User: What chemical problem does this site on 50S ribosomal protein L7/L12 from Oscillatoriales pose for a nanobody?

Target: MDISQIQLRQDEQIARLEKKFDLLLKELGVEKEIRAKTEYEVILELVPADKKIAVLKAVRLLTDMGLKEAKDLVESTPAVIKRKVSGYEAEKIATKLRNAGATVSIH

Starting nanobody: QVQLAETGGGLVQPGGARTLSCAASESVTKFNYLGWYRQAPGKPRELVAEIDYGGSTVYGDSLKGRFTISRDNAANTVNLQMNNLAPEDTALYYCNAFLNKKGKRYEYWGQGTQVTVSS

This is the structural model for those sequences.
């Protein structure tokens, strides 16, 4: 089992726990407040010139956008990569973009 | 500069269906996000549906799969199919577009089209 397969299993377990936590909070009557606070943006702040190809590939995999749109986005930094995502999803996206060499913020 | 024009609103009976259309003054393929929001009297504006540049969609929580957003590049529109409409869907529906361009964020709104669901 390689490192990428271990990370996928961990991501799946974290997603399951977040789902269970959300259901518990819903039963406690706090669902609306938490859903309003899970509307995060992942912002691509800076892409170093020597990392542009790697970041472009990561953006395409994360967003399933076309090559032209992804290229325009990477060249339009600071740029919103994803919005209206949970804090968990935002951190997951940010980690993958940082591993590709980008500077990323979550707001 | 960018103009968005909503059409398709009006009066509809409960259980009915309606398609809203939003025409853009520029190609819809230029925008990073296209979407529909709605605002009922006395309520905050809420997300109805949003479609990104890759075709991925997000829907508002209260819609229960009754609404479908699509982008028609040939007609240069973003459309909202609404099914099984109920009185709580009565609202002013706004088209929205979002663009990252040269390090800046641009957001555009239409004037809105009224959908009224009554028996």
């Amino acid at each position: 089992m390689d490192i990428s397969q271990i990370q996928l299993r961990q991501d799946e377990q974290i997603a399951r726990l977040e789902k269970k936590f959300d259901l518990l909070l819903k039963e406690l009557g706090v669902e609306k407040e938490i859903r309003a606070k899970t509307e995060y943006e992942v912002i691509l702040e800076l892409v170093p010139a020597d990392k542009k190809i790697a970041v472009l590939k990561a953006v395409r995999l994360l967003t399933d956008m076309g090559l032209k749109e992804a290229k325009d986005l990477v060249e339009s930094t600071p740029a919103v990569i994803k919005r209206k995502v949970s804090g968990y999803e935002a951190e997951k996206i940010a980690t993958k973009l940082r591993n590709a060499g980008a500077t990323v913020s979550i707001h | 500069q960018v103009q968005l024009a909503e059409t398709g609103g009006g009066l509809v009976q409960p259980g009915g269906a309606r398609t809203l259309s939003c025409a853009a003054s520029e190609s819809v393929t230029k925008f990073n996000y296209l979407g529909w929001y709605r605002q009922a009297p006395g309520k905050p504006r809420e997300l109805v549906a949003e479609i990104d540049y890759g075709g991925s969609t997000v829907y508002g929580d209260s819609l229960k799969g009754r609404f479908t957003i699509s982008r028609d590049n040939a007609a240069n529109t973003v459309n909202l199919q609404m099914n099984n409409l109920a009185p709580e869907d009565t609202a002013l529906y706004y088209c929205n577009a979002f663009l990252n361009k040269k390090g800046k964020r641009y957001e555009y709104w239409g004037q809105g089209t009224q959908v009224t669901v009554s028996s």

Advisor: It mixes exposed hydrophobic side chains with acidic and basic ones, across helices, strands and loops. A binder has to cover the greasy parts without stranding the charges away from water. All structures here, and the effect of each edit, are inferred by computation rather than measured. Numbering runs sequentially along each chain, without an antibody scheme.

User: How does the nanobody fare with Y33T in CDR1 and D52F in CDR2?

Advisor: This mutant underperforms the start in silico. It trades away an aromatic ring at one position and a negative charge at the other. Neither sequence has a reliable predicted pose, so contacts cannot assign blame. The start remains the working design.

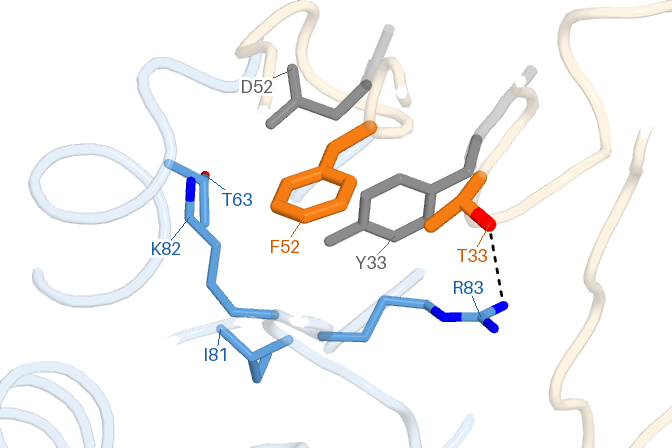
Y33T and D52F near target T63, I81, K82 and R83, with old side chains gray, new ones orange and target residues blue. Each close-up shows one of several predicted models, with close polar atoms joined by dashes; the description keeps to bonds found in a majority of the models.

User: What about G103S in CDR3?

Advisor: It is expected to be a weaker binder and is dropped. Serine restricts a backbone that glycine leaves flexible, which might matter, though placement is uncertain before and after.

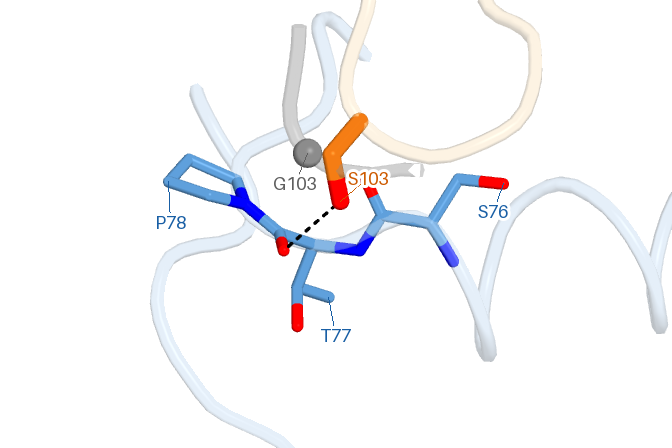
G103S with target S76, T77 and P78.

User: And F98H, in the same loop?

Advisor: In silico, it underperforms. Histidine keeps a ring but makes it smaller and more polar. With no settled pose to explain the result, F98 stays.

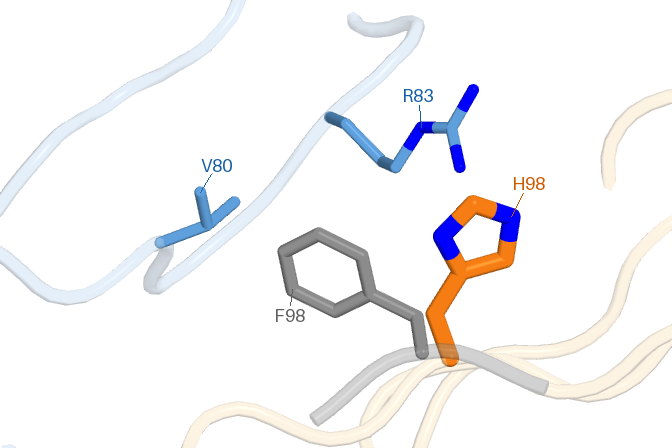
F98H with target V80 and R83.

User: What do T29G in CDR1 and Y53F in CDR2 do together?

Advisor: The mutant performs about level with the working design in silico, and neither edit is kept. Losing the threonine side chain and tyrosine hydroxyl leaves the pose unresolved, and the two effects could offset each other.

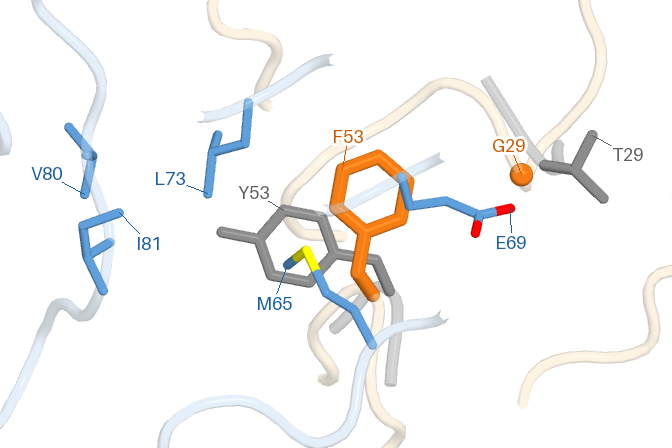
T29G and Y53F, with target M65, E69, L73, V80 and I81.

User: What about Y53S alone?

Advisor: Weaker binding is expected, so Y53 stays. Serine retains a hydroxyl but loses the ring. Beside the previous mutant, this suggests the ring matters more, although there are still no trustworthy contacts.

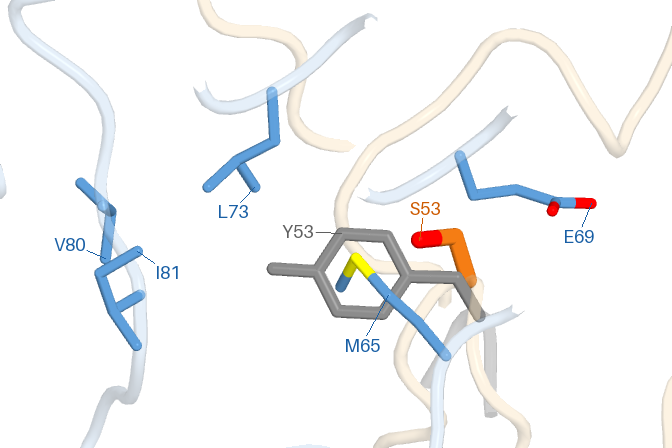
Y53S with target M65, E69, L73, V80 and I81.

User: How does F98L compare?

Advisor: It underperforms in silico and is set aside, again without a dependable pose. Since hydrophobic leucine and polar histidine both fall short, the position may prefer a large, flat, nonpolar side chain.

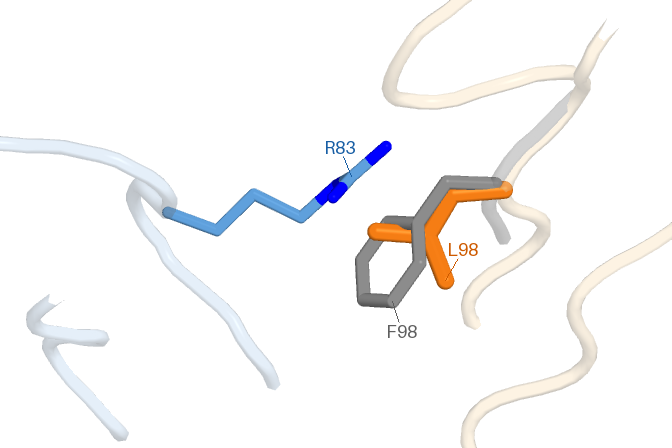
F98L near target R83, with the old binder laid onto the new pose.

User: What happens with N32T in CDR1?

Advisor: This mutant outperforms the start in silico and becomes the working design. A credible pose now emerges, in which T32 only grazes target L73 and V80. Such light contact hardly explains the gain; the branched threonine may instead help shape the loop.

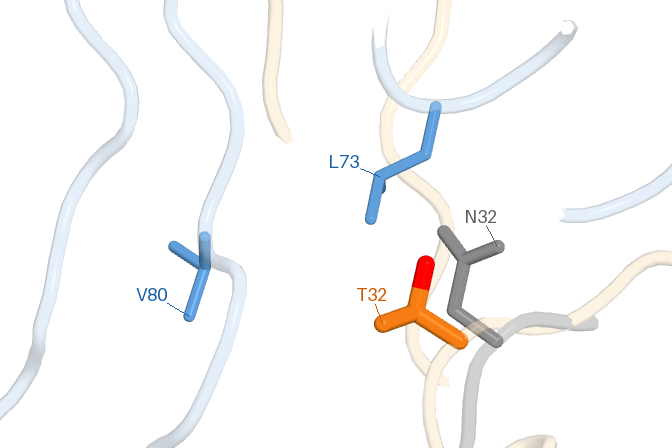
N32T with target L73 and V80.

User: And adding R105W in CDR3?

Advisor: That is expected to be a much weaker binder. The binder's R105 forms a salt bridge with target E41 and rests against V80, whereas the mutant has no reliable pose. Tryptophan offers surface but no positive charge, so the lost pairing is a likely cause. R105 stays.

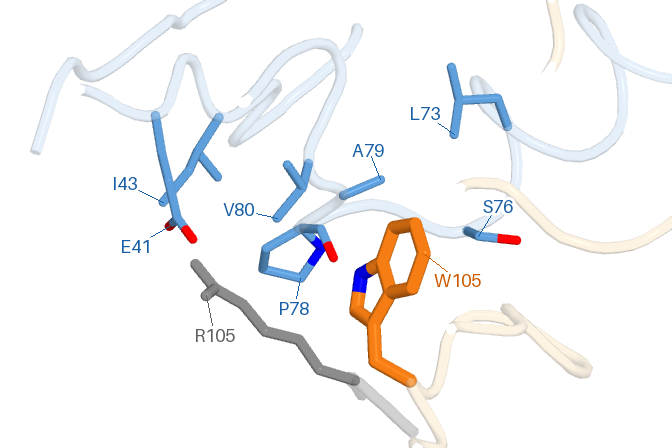
R105W laid onto the earlier pose, with target E41, I43, L73, S76, P78, A79 and V80.

User: What about D52L with Y53I?

Advisor: The pair underperforms badly in silico and is discarded. In the working design, D52 pairs with target K82, while Y53 lies against M65 and E69. Two aliphatic side chains supply neither the charge nor the broad ring, and the pose becomes uncertain. Either loss could be responsible.

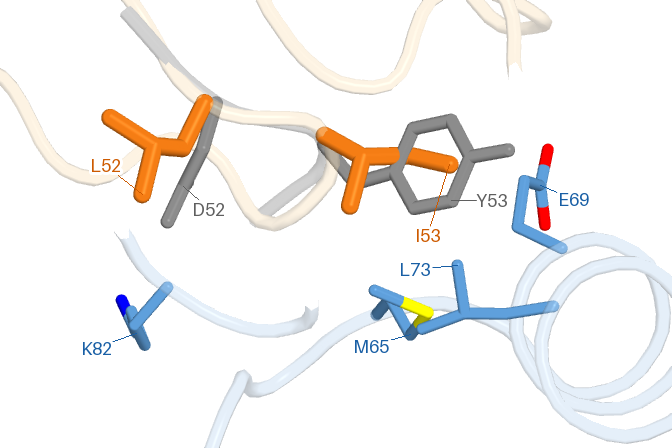
D52L and Y53I laid onto the earlier pose, with target M65, E69, L73 and K82.

User: And Y33Q with Y53L?

Advisor: Far weaker binding is expected, and both tyrosines stay. The binder's Y33 packs against target K82 and R83 and hydrogen-bonds to the R83 backbone, while Y53 covers M65 and E69. The mutant has no clear placement. Flat rings plausibly suit these long side chains, but the edits cannot be judged separately.

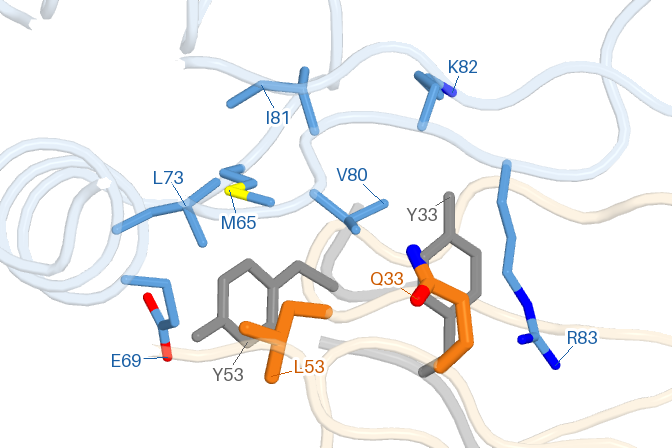
Y33Q and Y53L with target M65, E69, L73, V80, I81, K82 and R83.

User: What does L99Q in CDR3 do?

Advisor: It outperforms the working design in silico and is carried forward with N32T. Neither leucine nor glutamine touches the target consistently, so contacts do not explain this. A polar side chain may simply suit the loop better.

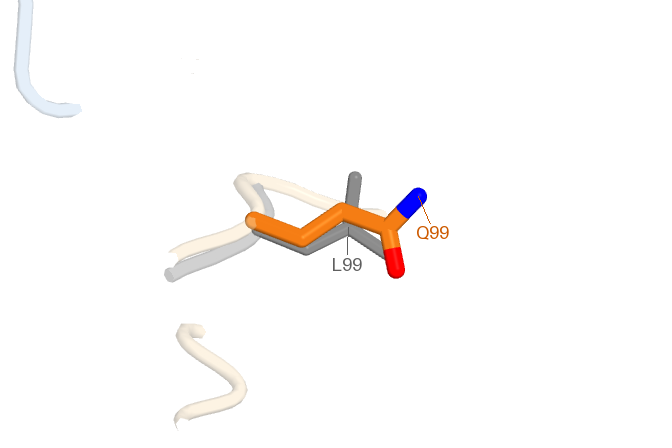
L99Q, with no target residue close enough to be drawn.

User: How about G103T?

Advisor: In silico, this mutant underperforms by a wide margin, so glycine stays. The backbone of G103 hydrogen-bonds to the backbone of target S76, and threonine leaves no convincing pose. As with serine, adding a side chain may hinder the loop shape needed for that close approach.

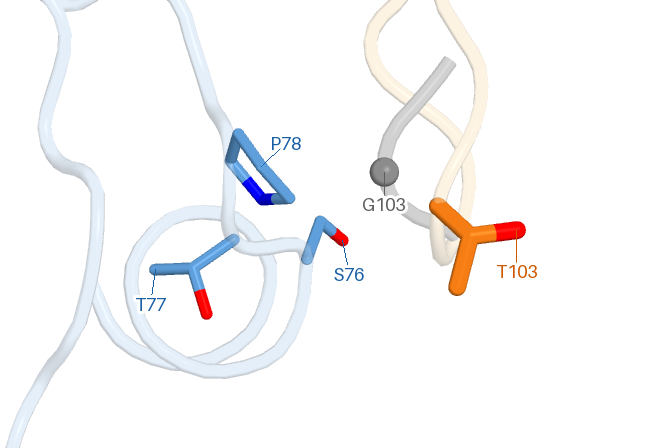
G103T laid onto the earlier pose, with target S76, T77 and P78.

User: What about Y33F with V58K in CDR2?

Advisor: Together they are expected to give a stronger binder, and both enter the working design. F33 gives up tyrosine's hydrogen bond to the target R83 backbone but packs across V80, K82 and R83. K58 rests on target K84, as valine does.

Elsewhere, binder Y37 and N96 gain hydrogen bonds to K84 and R83 respectively, while E50 loses its salt bridge to K84 and R105 its packing on V80. This mutant alone cannot show which edit helps.

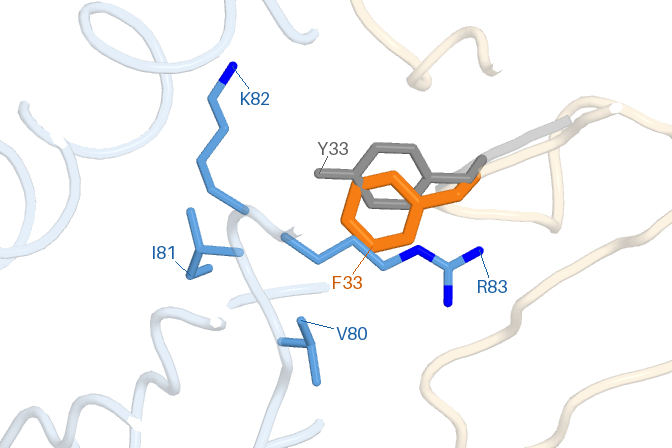
Y33F with target V80, I81, K82 and R83.

User: Does reversing a CDR3 charge with K104D matter?

Advisor: Predicted binding is essentially unchanged, and K104 stays. The lysine just brushes target P78, and aspartate makes no lasting contact, which fits a position facing mostly solvent.

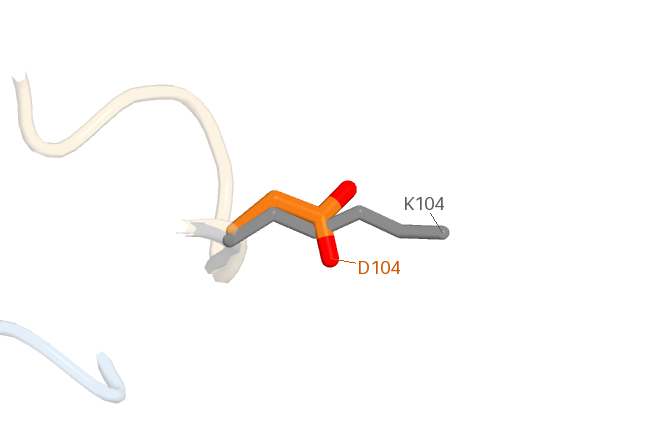
K104D, with no target residue near enough to show.

User: What if K58V restores the valine?

Advisor: The mutant outperforms in silico and becomes the working design. Both residues pack on target K84, but valine presumably benefits from putting no positive charge beside it. This also isolates Y33F: alone, it beats the paired edits, which themselves beat the design with Y33 and V58.

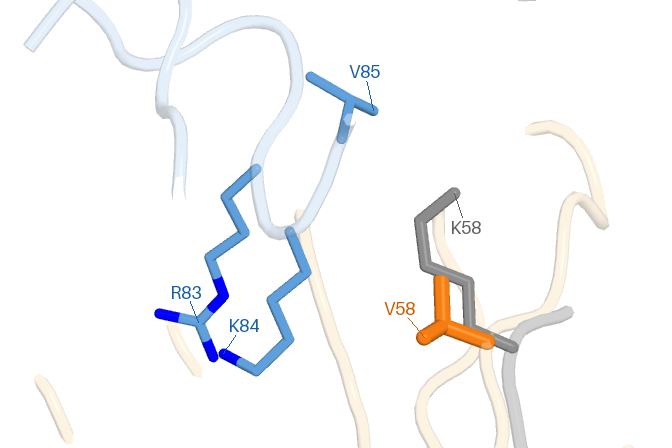
K58V with target R83, K84 and V85.

User: And F33I?

Advisor: A far weaker binder is expected, so F33 stays. Its ring spans target V80, K82 and R83, while isoleucine yields no dependable pose. Hydrophobicity alone seems insufficient. A need for a flat ring would also fit the mutants containing threonine or glutamine here, though those carry second edits.

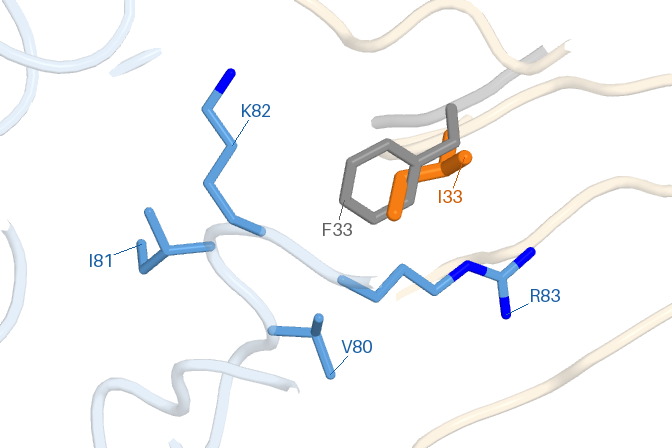
F33I with target V80, I81, K82 and R83.

User: What about E50D in CDR2 with G103R?

Advisor: This mutant heavily underperforms in silico and is not kept. The shorter D50 retains the salt bridge to target R83 but loses glutamate's packing on R83 and K84. R103 leans on P78, and the backbone hydrogen bond to S76 disappears. The other edits at 103 make arginine a suspect, but E50D may contribute too.

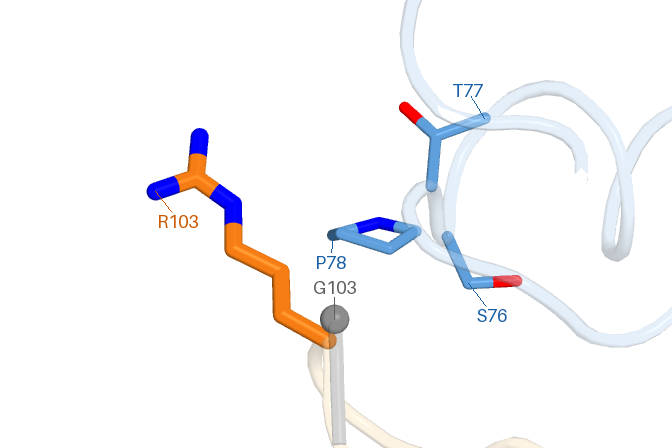
G103R with target S76, T77 and P78.

User: Which design comes out best overall?

Advisor: The one carrying N32T, Y33F and L99Q. It far outperforms the start in silico and has a confidently predicted interface.

Final nanobody: QVQLAETGGGLVQPGGARTLSCAASESVTKFTFLGWYRQAPGKPRELVAEIDYGGSTVYGDSLKGRFTISRDNAANTVNLQMNNLAPEDTALYYCNAFQNKKGKRYEYWGQGTQVTVSS

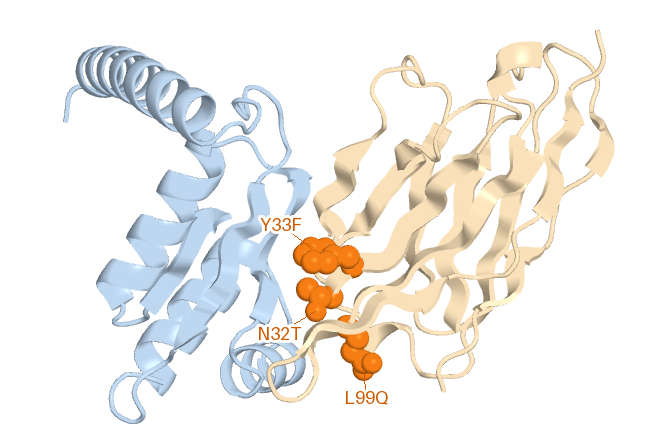
The final complex, with the target pale blue, the binder pale orange and side chains that differ from the start as orange spheres.

User: So what does this target want from a binder?

Advisor: The predictions favor aromatic rings surrounded by matching charges. Binder F33 and F98 cover the target strand around V80 and R83, with phenylalanine preferred to tyrosine at 33, while Y53 lies on M65 and E69. Acidic E50 and E107 pair with target R83, D52 with K82, and basic R105 with E41.

Binder Y37 and N96 add hydrogen bonds, and L47 and V58 give target K84 uncharged packing. In CDR3, N100 packs on target L73 and A79 and bonds to the V80 backbone, while G103 meets the S76 backbone. Several of these positions are never varied, so their roles rest on the modelled pose alone. Threonine at 32 and glutamine at 99 are favored despite little or no contact.

The predictions argue against replacing the rings with small or aliphatic side chains, trading salt bridges for hydrophobic bulk, placing lysine beside target K84, or adding a side chain at binder position 103.